Researcher: A tryptophan on the target meets phenylalanines from across the starting design, a helical minibinder of 65 residues. The target is a carboxylesterase family protein from Microbacterium, possibly just one domain of it.

Target sequence: MEARRQQAAGSSPLGGAPGFQFAVDAGSLPRSPHEVLAGADVPLLIGSNTDEYRLWFPPAALARISEMKLLLGRLALRIPRRAVAAYRSAFPGATTGEIFGQLATDIMLRGPLTTLARARTAPTYVYEFAWRSPVRDLRAAHALELGFVFDRLGDPEAKRLAGAEAPQGLADEMHSAWVSFIKTGDPGWPVFGAERTTRLFDTDSATVPQRRTDALDLLP

Starting binder: DEDEDFEEFLRIFEELAGEGSDDSADFFRSFFRSRPFRILLSIVYGPDEGEERLERLFRVLDRAR

Here is the predicted structure of the unmutated complex.
């Protein structure tokens, strides 16, 4: 398998992990995945979950993020003050910990994948998984999409993240899109392109311009 | 509690890595070893505990091979 199946440091563990499904040939591994994938001429399906950080940092830990910790994180990651202001505007009512989490999501995943998608000339398809799990207030956390992509919402690990009432219709939609991409190189929505077209997966999925780019584009 | 939530994260990640290819495990090592993620953990848990939690995560990834 698997030029279309996806990659080493750039590989998803299940072919569908958030933002890290890459089509990578064997000769590209000596360099960073972003450098390799930017130049590759094969189609790429890549994306992220709206609230990736919620798997990495539990709510109790986020609740203890003070303004001092946010400031220290901002300085250490070279994030300008205006970016924090833009994230606060993009997430009205969010706590300091939630703003930290959204910054973490974009620094770790959505920012790098966006840089990659903008650099590529080959067909590149970008999604955002936005369905919010009620389980332990995970929301659209890291790894939530995997049960949908593989159509395995019944599995114990999928239920641990998504709960017993995860929408099967969304799983059918996502699974079909991934199968179509694997078979044809086209998942069924337009390439990212100059308009930064993105498939937003939720109970009522939509194809929209990439969300929150005013905030995202301020990150280093 | 916070430790229990992190243990659940480790358990979830062990299952995900165990189902993946060797390339997927290497990807997660690069992701979690990156300087930005280390900074994020250090901010959340403090520098000493952040490094300790990171080491536990790597042990999980190593077992999944």
């Amino acid at each position: 398998m698997e030029a279309r199946r996806q990659q080493a440091a750039g590989s998803s563990p299940l072919g569908g992990a958030p933002g890290f499904q890459f089509a990578v040939d064997a000769g590209s591994l000596p360099r960073s995945p972003h450098e390799v994938l930017a130049g590759a001429d094969v189609p790429l399906l890549i994306g992220s979950n709206t609230d990736e950080y919620r798997l990495w940092f539990p709510p109790a830990a986020l609740a203890r993020i003070s303004e001092m910790k946010l400031l220290l994180g901002r300085l250490a990651l070279r994030i300008p003050r205006r970016a924090v202001a833009a994230y606060r505007s993009a997430f009205p009512g969010a706590t300091t910990g939630e703003i930290f989490g959204q910054l973490a999501t974009d620094i770790m995943l959505r920012g790098p994948l966006t840089t990659l998608a903008r650099a590529r000339t080959a067909p590149t398809y970008v999604y955002e998984f936005a369905w919010r799990s009620p389980v332990r207030d995970l929301r659209a956390a890291h790894a939530l999409e995997l049960g949908f992509v593989f159509d395995r919402l019944g599995d114990p690990e999928a239920k641990r993240l998504a709960g017993a009432e995860a929408p099967q219709g969304l799983a059918d939609e996502m699974h079909s899109a991934w199968v179509s991409f694997i078979k044809t190189g086209d998942p069924g929505w337009p390439v990212f392109g100059a308009e930064r077209t993105t498939r937003l997966f939720d109970t009522d999925s939509a194809t929209v311009p990439q969300r929150r780019t005013d905030a995202l584009d301020l990150l280093p | 509690d916070e430790d229990e939530d992190f243990e659940e994260f480790l358990r979830i990640f062990e299952e995900l890595a165990g189902e993946g290819s060797d390339d997927s495990a290497d990807f997660f090592r690069s992701f979690f070893r990156s300087r930005p993620f280390r900074i994020l953990l250090s901010i959340v848990y403090g520098p000493d505990e952040g490094e300790e939690r990171l080491e536990r995560l790597f042990r999980v990834l190593d077992r999944a091979r």

Modeller: That is the target's Trp56, which joins Leu55, Phe57, Phe100 and Met108 in a largely nonpolar site. All structures and binding outcomes here are computed, not measured, and may be mistaken. Each step makes a substitution in the parent sequence, meaning the best design so far.

Researcher: Does the binder's Tyr45Phe variant retain, exceed or fall short of the starting design's binding?

Modeller: It is predicted to retain it. Tyr45, in helix 3, rests against the target's Ala61. Without the hydroxyl, the ring also reaches target Phe57 and Pro58, and the binder shifts. The wider contact brings no clear benefit, so tyrosine stays.

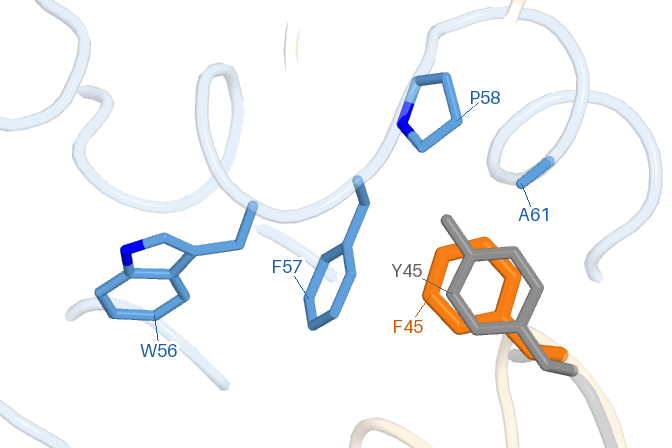
Tyr45Phe is shown with the old side chain in gray, the new one in orange, and target Trp56, Phe57, Pro58 and Ala61 in blue. Only one of the repeated predictions is pictured each time, with dashes for its possible hydrogen bonds; some don't hold up in repeat predictions, and the text doesn't count them.

Researcher: Would Phe13Glu compromise the binder's hold?

Modeller: Unlikely; the predicted hold becomes far tighter. Phe13, in helix 1, has no steady partner on the target, whereas glutamate grazes the target's Leu55 and His142 as the binder settles differently. A carboxylate can accept a hydrogen bond from histidine and may suit this spot better, though such light contacts hardly explain so large a gain. Glu13 enters the parent sequence.

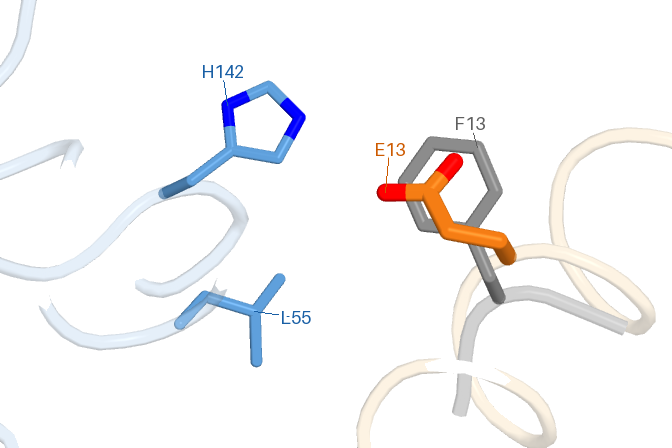
Phe13Glu is shown with target Leu55 and His142.

Researcher: Does Phe31Lys bind more tightly or more loosely than that new parent sequence?

Modeller: More tightly, by prediction. Phe31, in helix 2, lies against target Trp56, Met108 and Leu109, while lysine meets Pro112 instead. The binder moves, its Glu4 forming a salt bridge with target Arg136 and its Leu16 leaving target Leu146, among other changes. Lysine's flexible chain can touch a nonpolar surface while keeping its charge in water, which may permit a better overall fit. Lys31 is carried forward.

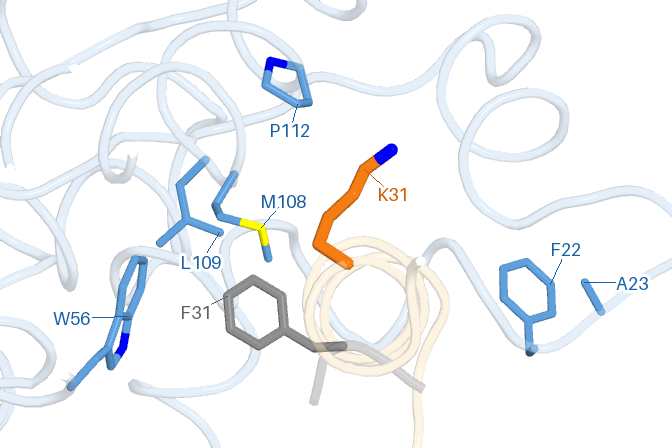
Phe31Lys is shown with target residues including Trp56, Met108, Leu109 and Pro112.

Researcher: Does Phe37Trp reduce how well the binder holds on?

Modeller: No, the modelled hold is about the same. Both rings at this helix 3 position sit against the target's Trp56 and Met108. There seems to be room for the larger indole, but it finds no new partner, and Phe37 stays.

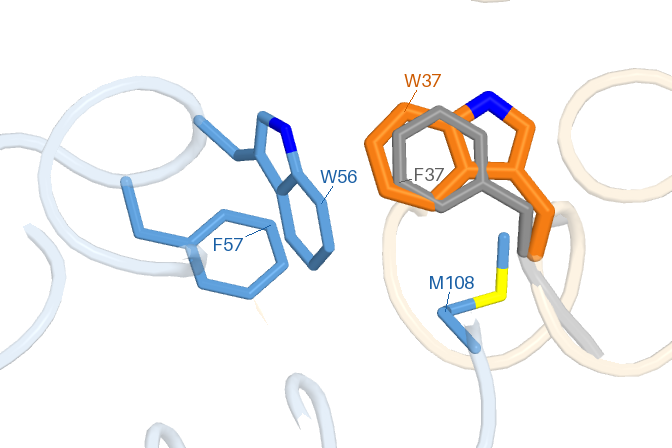
Phe37Trp is shown with target Trp56, Phe57 and Met108.

Researcher: Should I worry about binding with Phe32Gly?

Modeller: Yes, binding is predicted to worsen greatly. Phe32, in helix 2, nestles against target Trp56, Met108 and His142, and glycine keeps none of this. The binder shifts and loses the bridge from its Glu4 to target Arg136, and new contacts elsewhere do not compensate. Removing the ring probably leaves a gap, and glycine may also loosen the helix. Phe32 is kept.

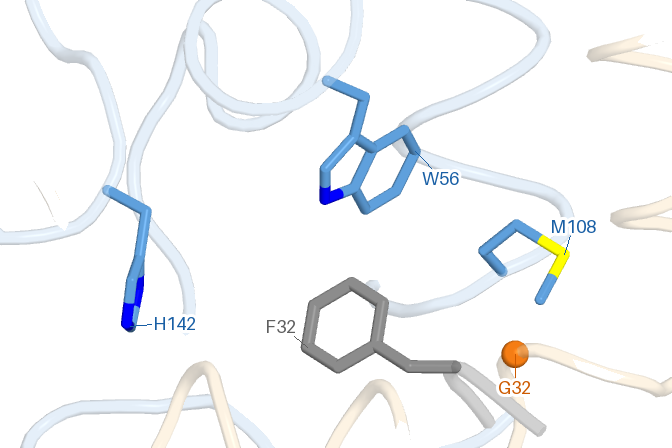
Phe32Gly is shown with target Trp56, Met108 and His142.

Researcher: What outcome would you anticipate from Phe37Tyr?

Modeller: A large decline in predicted binding. Tyrosine keeps the target's Met108 but loses Trp56, and the binder moves, rearranging the contacts of helix 1. Size alone is an unlikely cause, since tryptophan is tolerated here. More plausibly, the hydroxyl at the ring's tip is poorly accommodated in nonpolar surroundings. The parent sequence keeps Phe37.

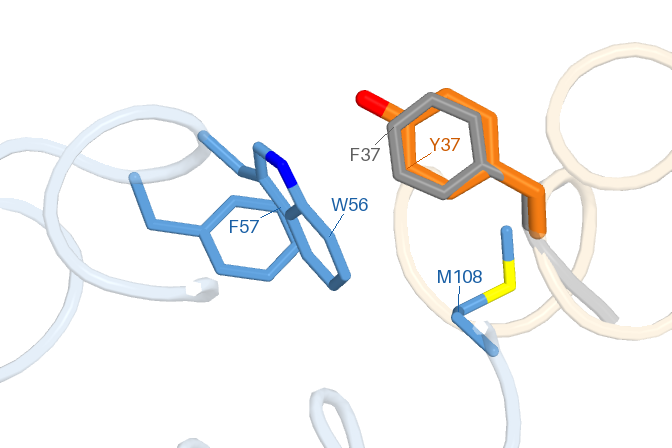
Phe37Tyr is shown with target Trp56, Phe57 and Met108.

Researcher: Does Asp1Ser retain, exceed or fall short of the parent sequence's binding?

Modeller: It retains it in the prediction. Neither residue, in the loop at the binder's very start, makes lasting contact with the target. Binder Ile12 picks up target Leu161, without evident benefit, so Asp1 remains.

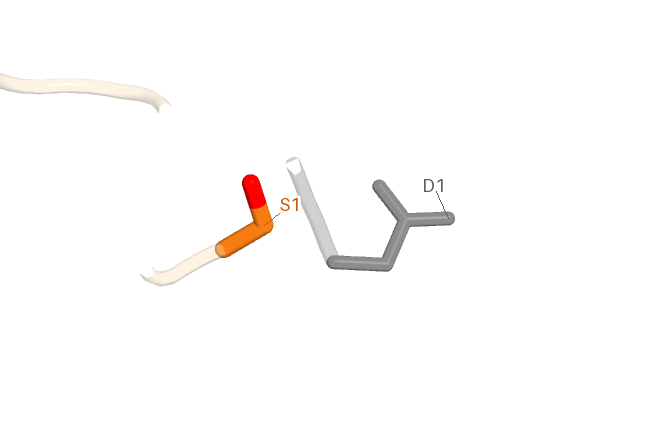
Asp1Ser is shown with no target residue near enough to draw.

Researcher: Is Val44Ala likely to compromise the hold?

Modeller: No, the hold is expected to stay much the same. Valine in helix 3 touches the target's Phe57 and Phe100, and alanine still reaches both, while binder Tyr45 gains target Ala61. Valine's extra bulk appears dispensable, but trimming it offers no advantage, and Val44 stays.

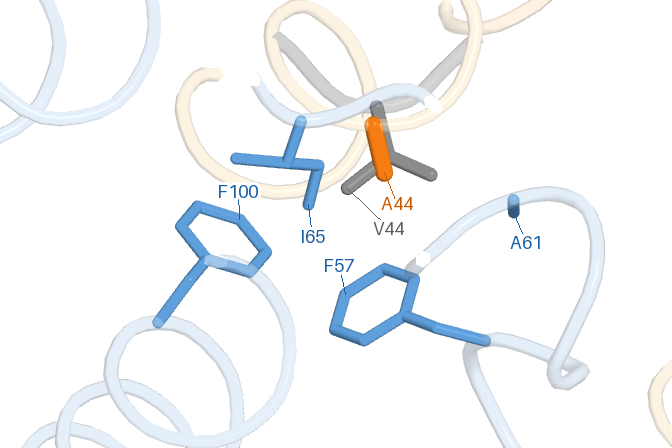
Val44Ala is shown with target Phe57, Ala61, Ile65 and Phe100.

Researcher: Does the Glu8Gln variant bind more tightly or more loosely?

Modeller: Neither; it is predicted to bind about as well. This helix 1 residue trades a salt bridge with target Arg160 for a hydrogen bond to Arg136, while staying against Leu161. One polar interaction may make up for the other. The substitution is not adopted.

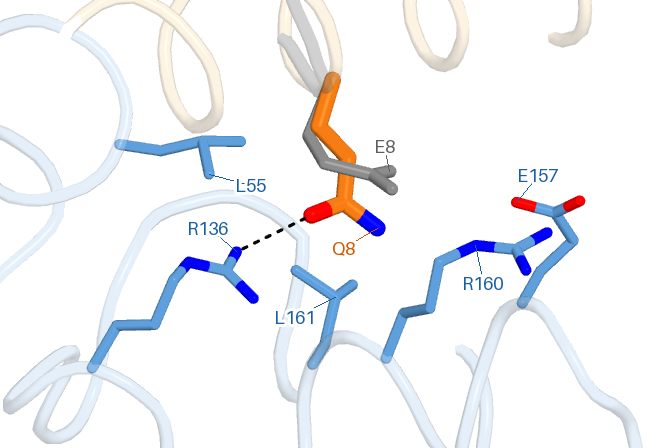
Glu8Gln is shown with target residues including Arg136, Arg160 and Leu161.

Researcher: Does Ala25Gln weaken the binder's grip?

Modeller: No, the computed grip is essentially unaffected. Ala25, in helix 2, has no regular contact with the target, and the longer glutamine only brushes the target's Gly15. So glancing a touch probably adds little, and alanine remains.

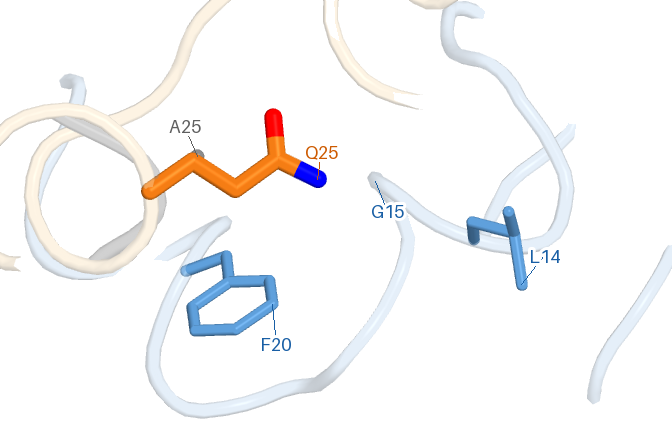
Ala25Gln is shown with target Leu14, Gly15 and Phe20.

Researcher: Should I worry about binding with Glu19Gly?

Modeller: No, it is predicted to leave binding alone. Glu19, in helix 1, leans on the target's Arg4. Glycine gives that up, while binder Phe28 gains target Met1. The lost contact seems either minor or compensated, and the parent sequence is unchanged.

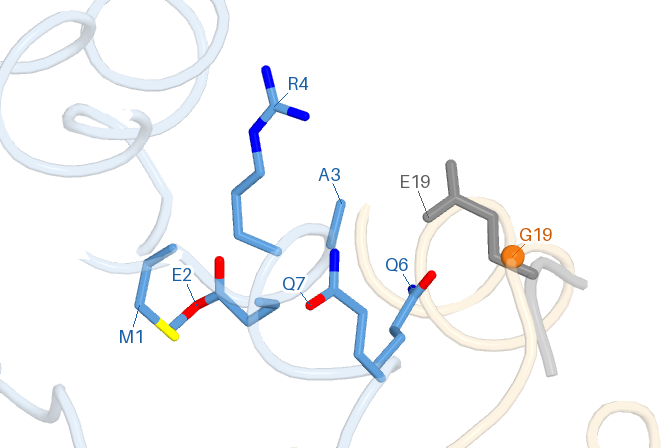
Glu19Gly is shown with target residues including Met1 and Arg4.

Researcher: What would you expect from Glu15Asp?

Modeller: Essentially no change in predicted binding. Glu15, in helix 1, just skims the target's Met1. Aspartate keeps the charge on a shorter chain and has no steady partner, while binder Ile12 gains target Leu161. Little appears to depend on that reach, and Glu15 stays.

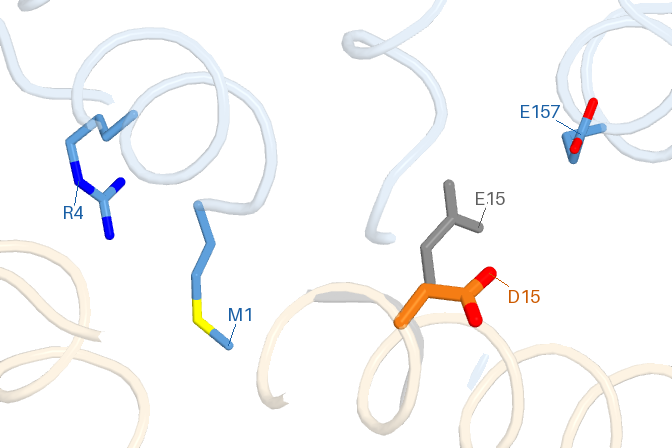
Glu15Asp is shown with target Met1, Arg4 and Glu157.

Researcher: Does Glu4Lys match, exceed or fall short of the parent sequence?

Modeller: It matches it in predicted binding. Reversing this helix 1 charge removes the salt bridge to target Arg136, though lysine still lies alongside that arginine, and binder Asp23 gains target Phe22. The bridge thus looks dispensable, which cautions against using it to explain the earlier steps where it appears or vanishes. Glu4 remains.

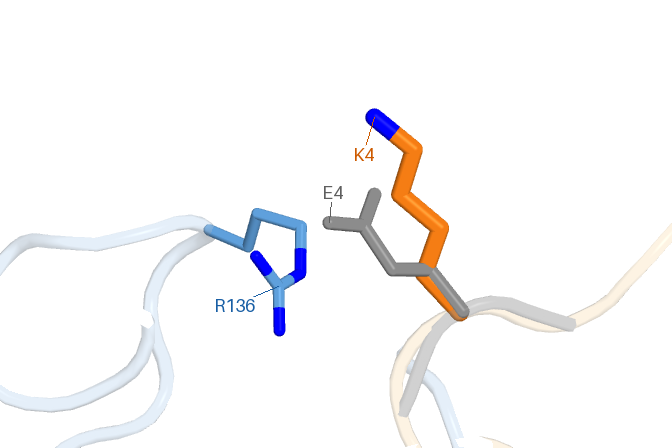
Glu4Lys is shown with target Arg136.

Researcher: Would Val44Phe compromise the hold on the target?

Modeller: Unlikely; the modelled hold stays about level. Phenylalanine keeps the target's Phe57 and Phe100 and adds Ala61, Leu62 and Ile65. However, the binder shifts, its Pro36 leaving target Leu77 and its Ile43 losing packing against Lys69 and Leu72. Gains at one spot may be cancelled along the rest of helix 3, and Val44 is kept.

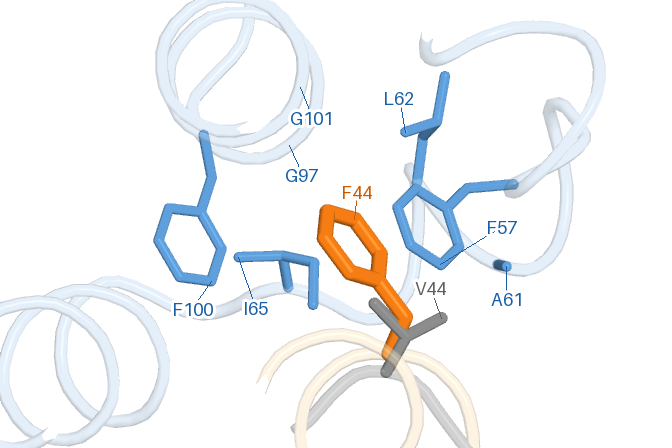
Val44Phe is shown with target residues including Phe57, Ala61, Leu62, Ile65 and Phe100.

Researcher: Is binding tighter or looser with Glu19Lys?

Modeller: Neither, according to the prediction. Lysine loses glutamate's contact with target Arg4 and finds no stable replacement. With glycine also tolerated, this helix 1 position seems to demand no particular size or charge. Glu19 stays.

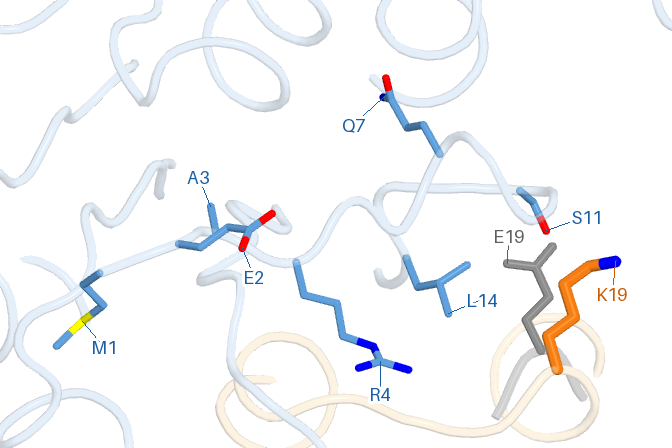
Glu19Lys is shown with target residues including Glu2, Arg4 and Gln7.

Researcher: Does Arg11Lys reduce the binder's hold?

Modeller: No, the predicted hold is about the same. Arg11, in helix 1, puts a positive charge near the target's Arg160, and so does lysine. Any repulsion presumably persists, so this step does not test whether removing it would help. Arg11 remains.

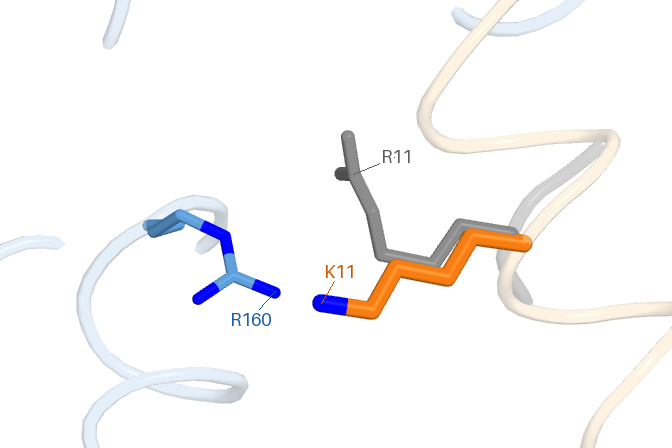
Arg11Lys is shown with target Arg160.

Researcher: Which design comes out best overall?

Modeller: The one carrying Phe13Glu and Phe31Lys. It is predicted to bind far better than the start, and its interface is modelled with confidence.

Final binder: DEDEDFEEFLRIEEELAGEGSDDSADFFRSKFRSRPFRILLSIVYGPDEGEERLERLFRVLDRAR

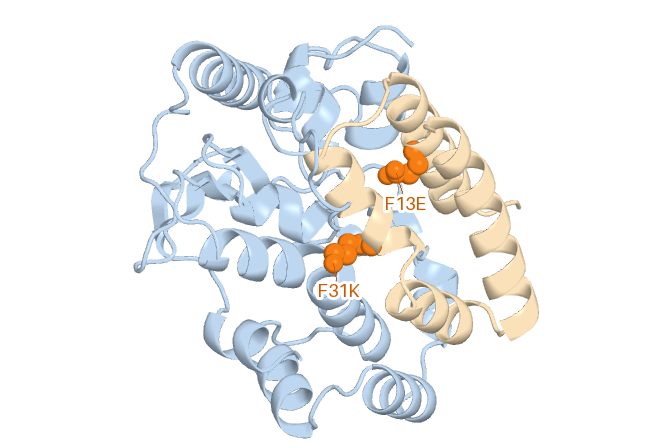
The whole final complex is shown with the target in pale blue, the binder in pale orange, and the Phe13Glu and Phe31Lys side chains as orange spheres.

Researcher: What does this target want from a binder?

Modeller: The predictions favor nonpolar aromatic rings against the target's Trp56 and Met108: phenylalanine at binder position 32, and phenylalanine or tryptophan at 37. They also prefer charged side chains to phenylalanine at 13 and 31. In the final model, Glu13 forms a hydrogen bond with target His142, and Lys31 lies against target Pro112.

Further hydrophobic contacts come from binder Phe6 and Phe9 at target Trp56, binder Phe27 and Phe28 around target Leu113, and binder Leu40 and Ile43 around target Phe100. No substitution tests these, so their importance is inferred from the structure alone. Binder position 44 accepts small or large nonpolar side chains, and the substitutions at 1, 4, 8, 11, 15, 19, 25 and 45 make little predicted difference.

The predictions argue against glycine at 32, against tyrosine at 37, and against assuming that extra contacts mean tighter binding. They favor keeping the rings at 32 and 37 seated on the target's tryptophan, with glutamate at 13 and lysine at 31.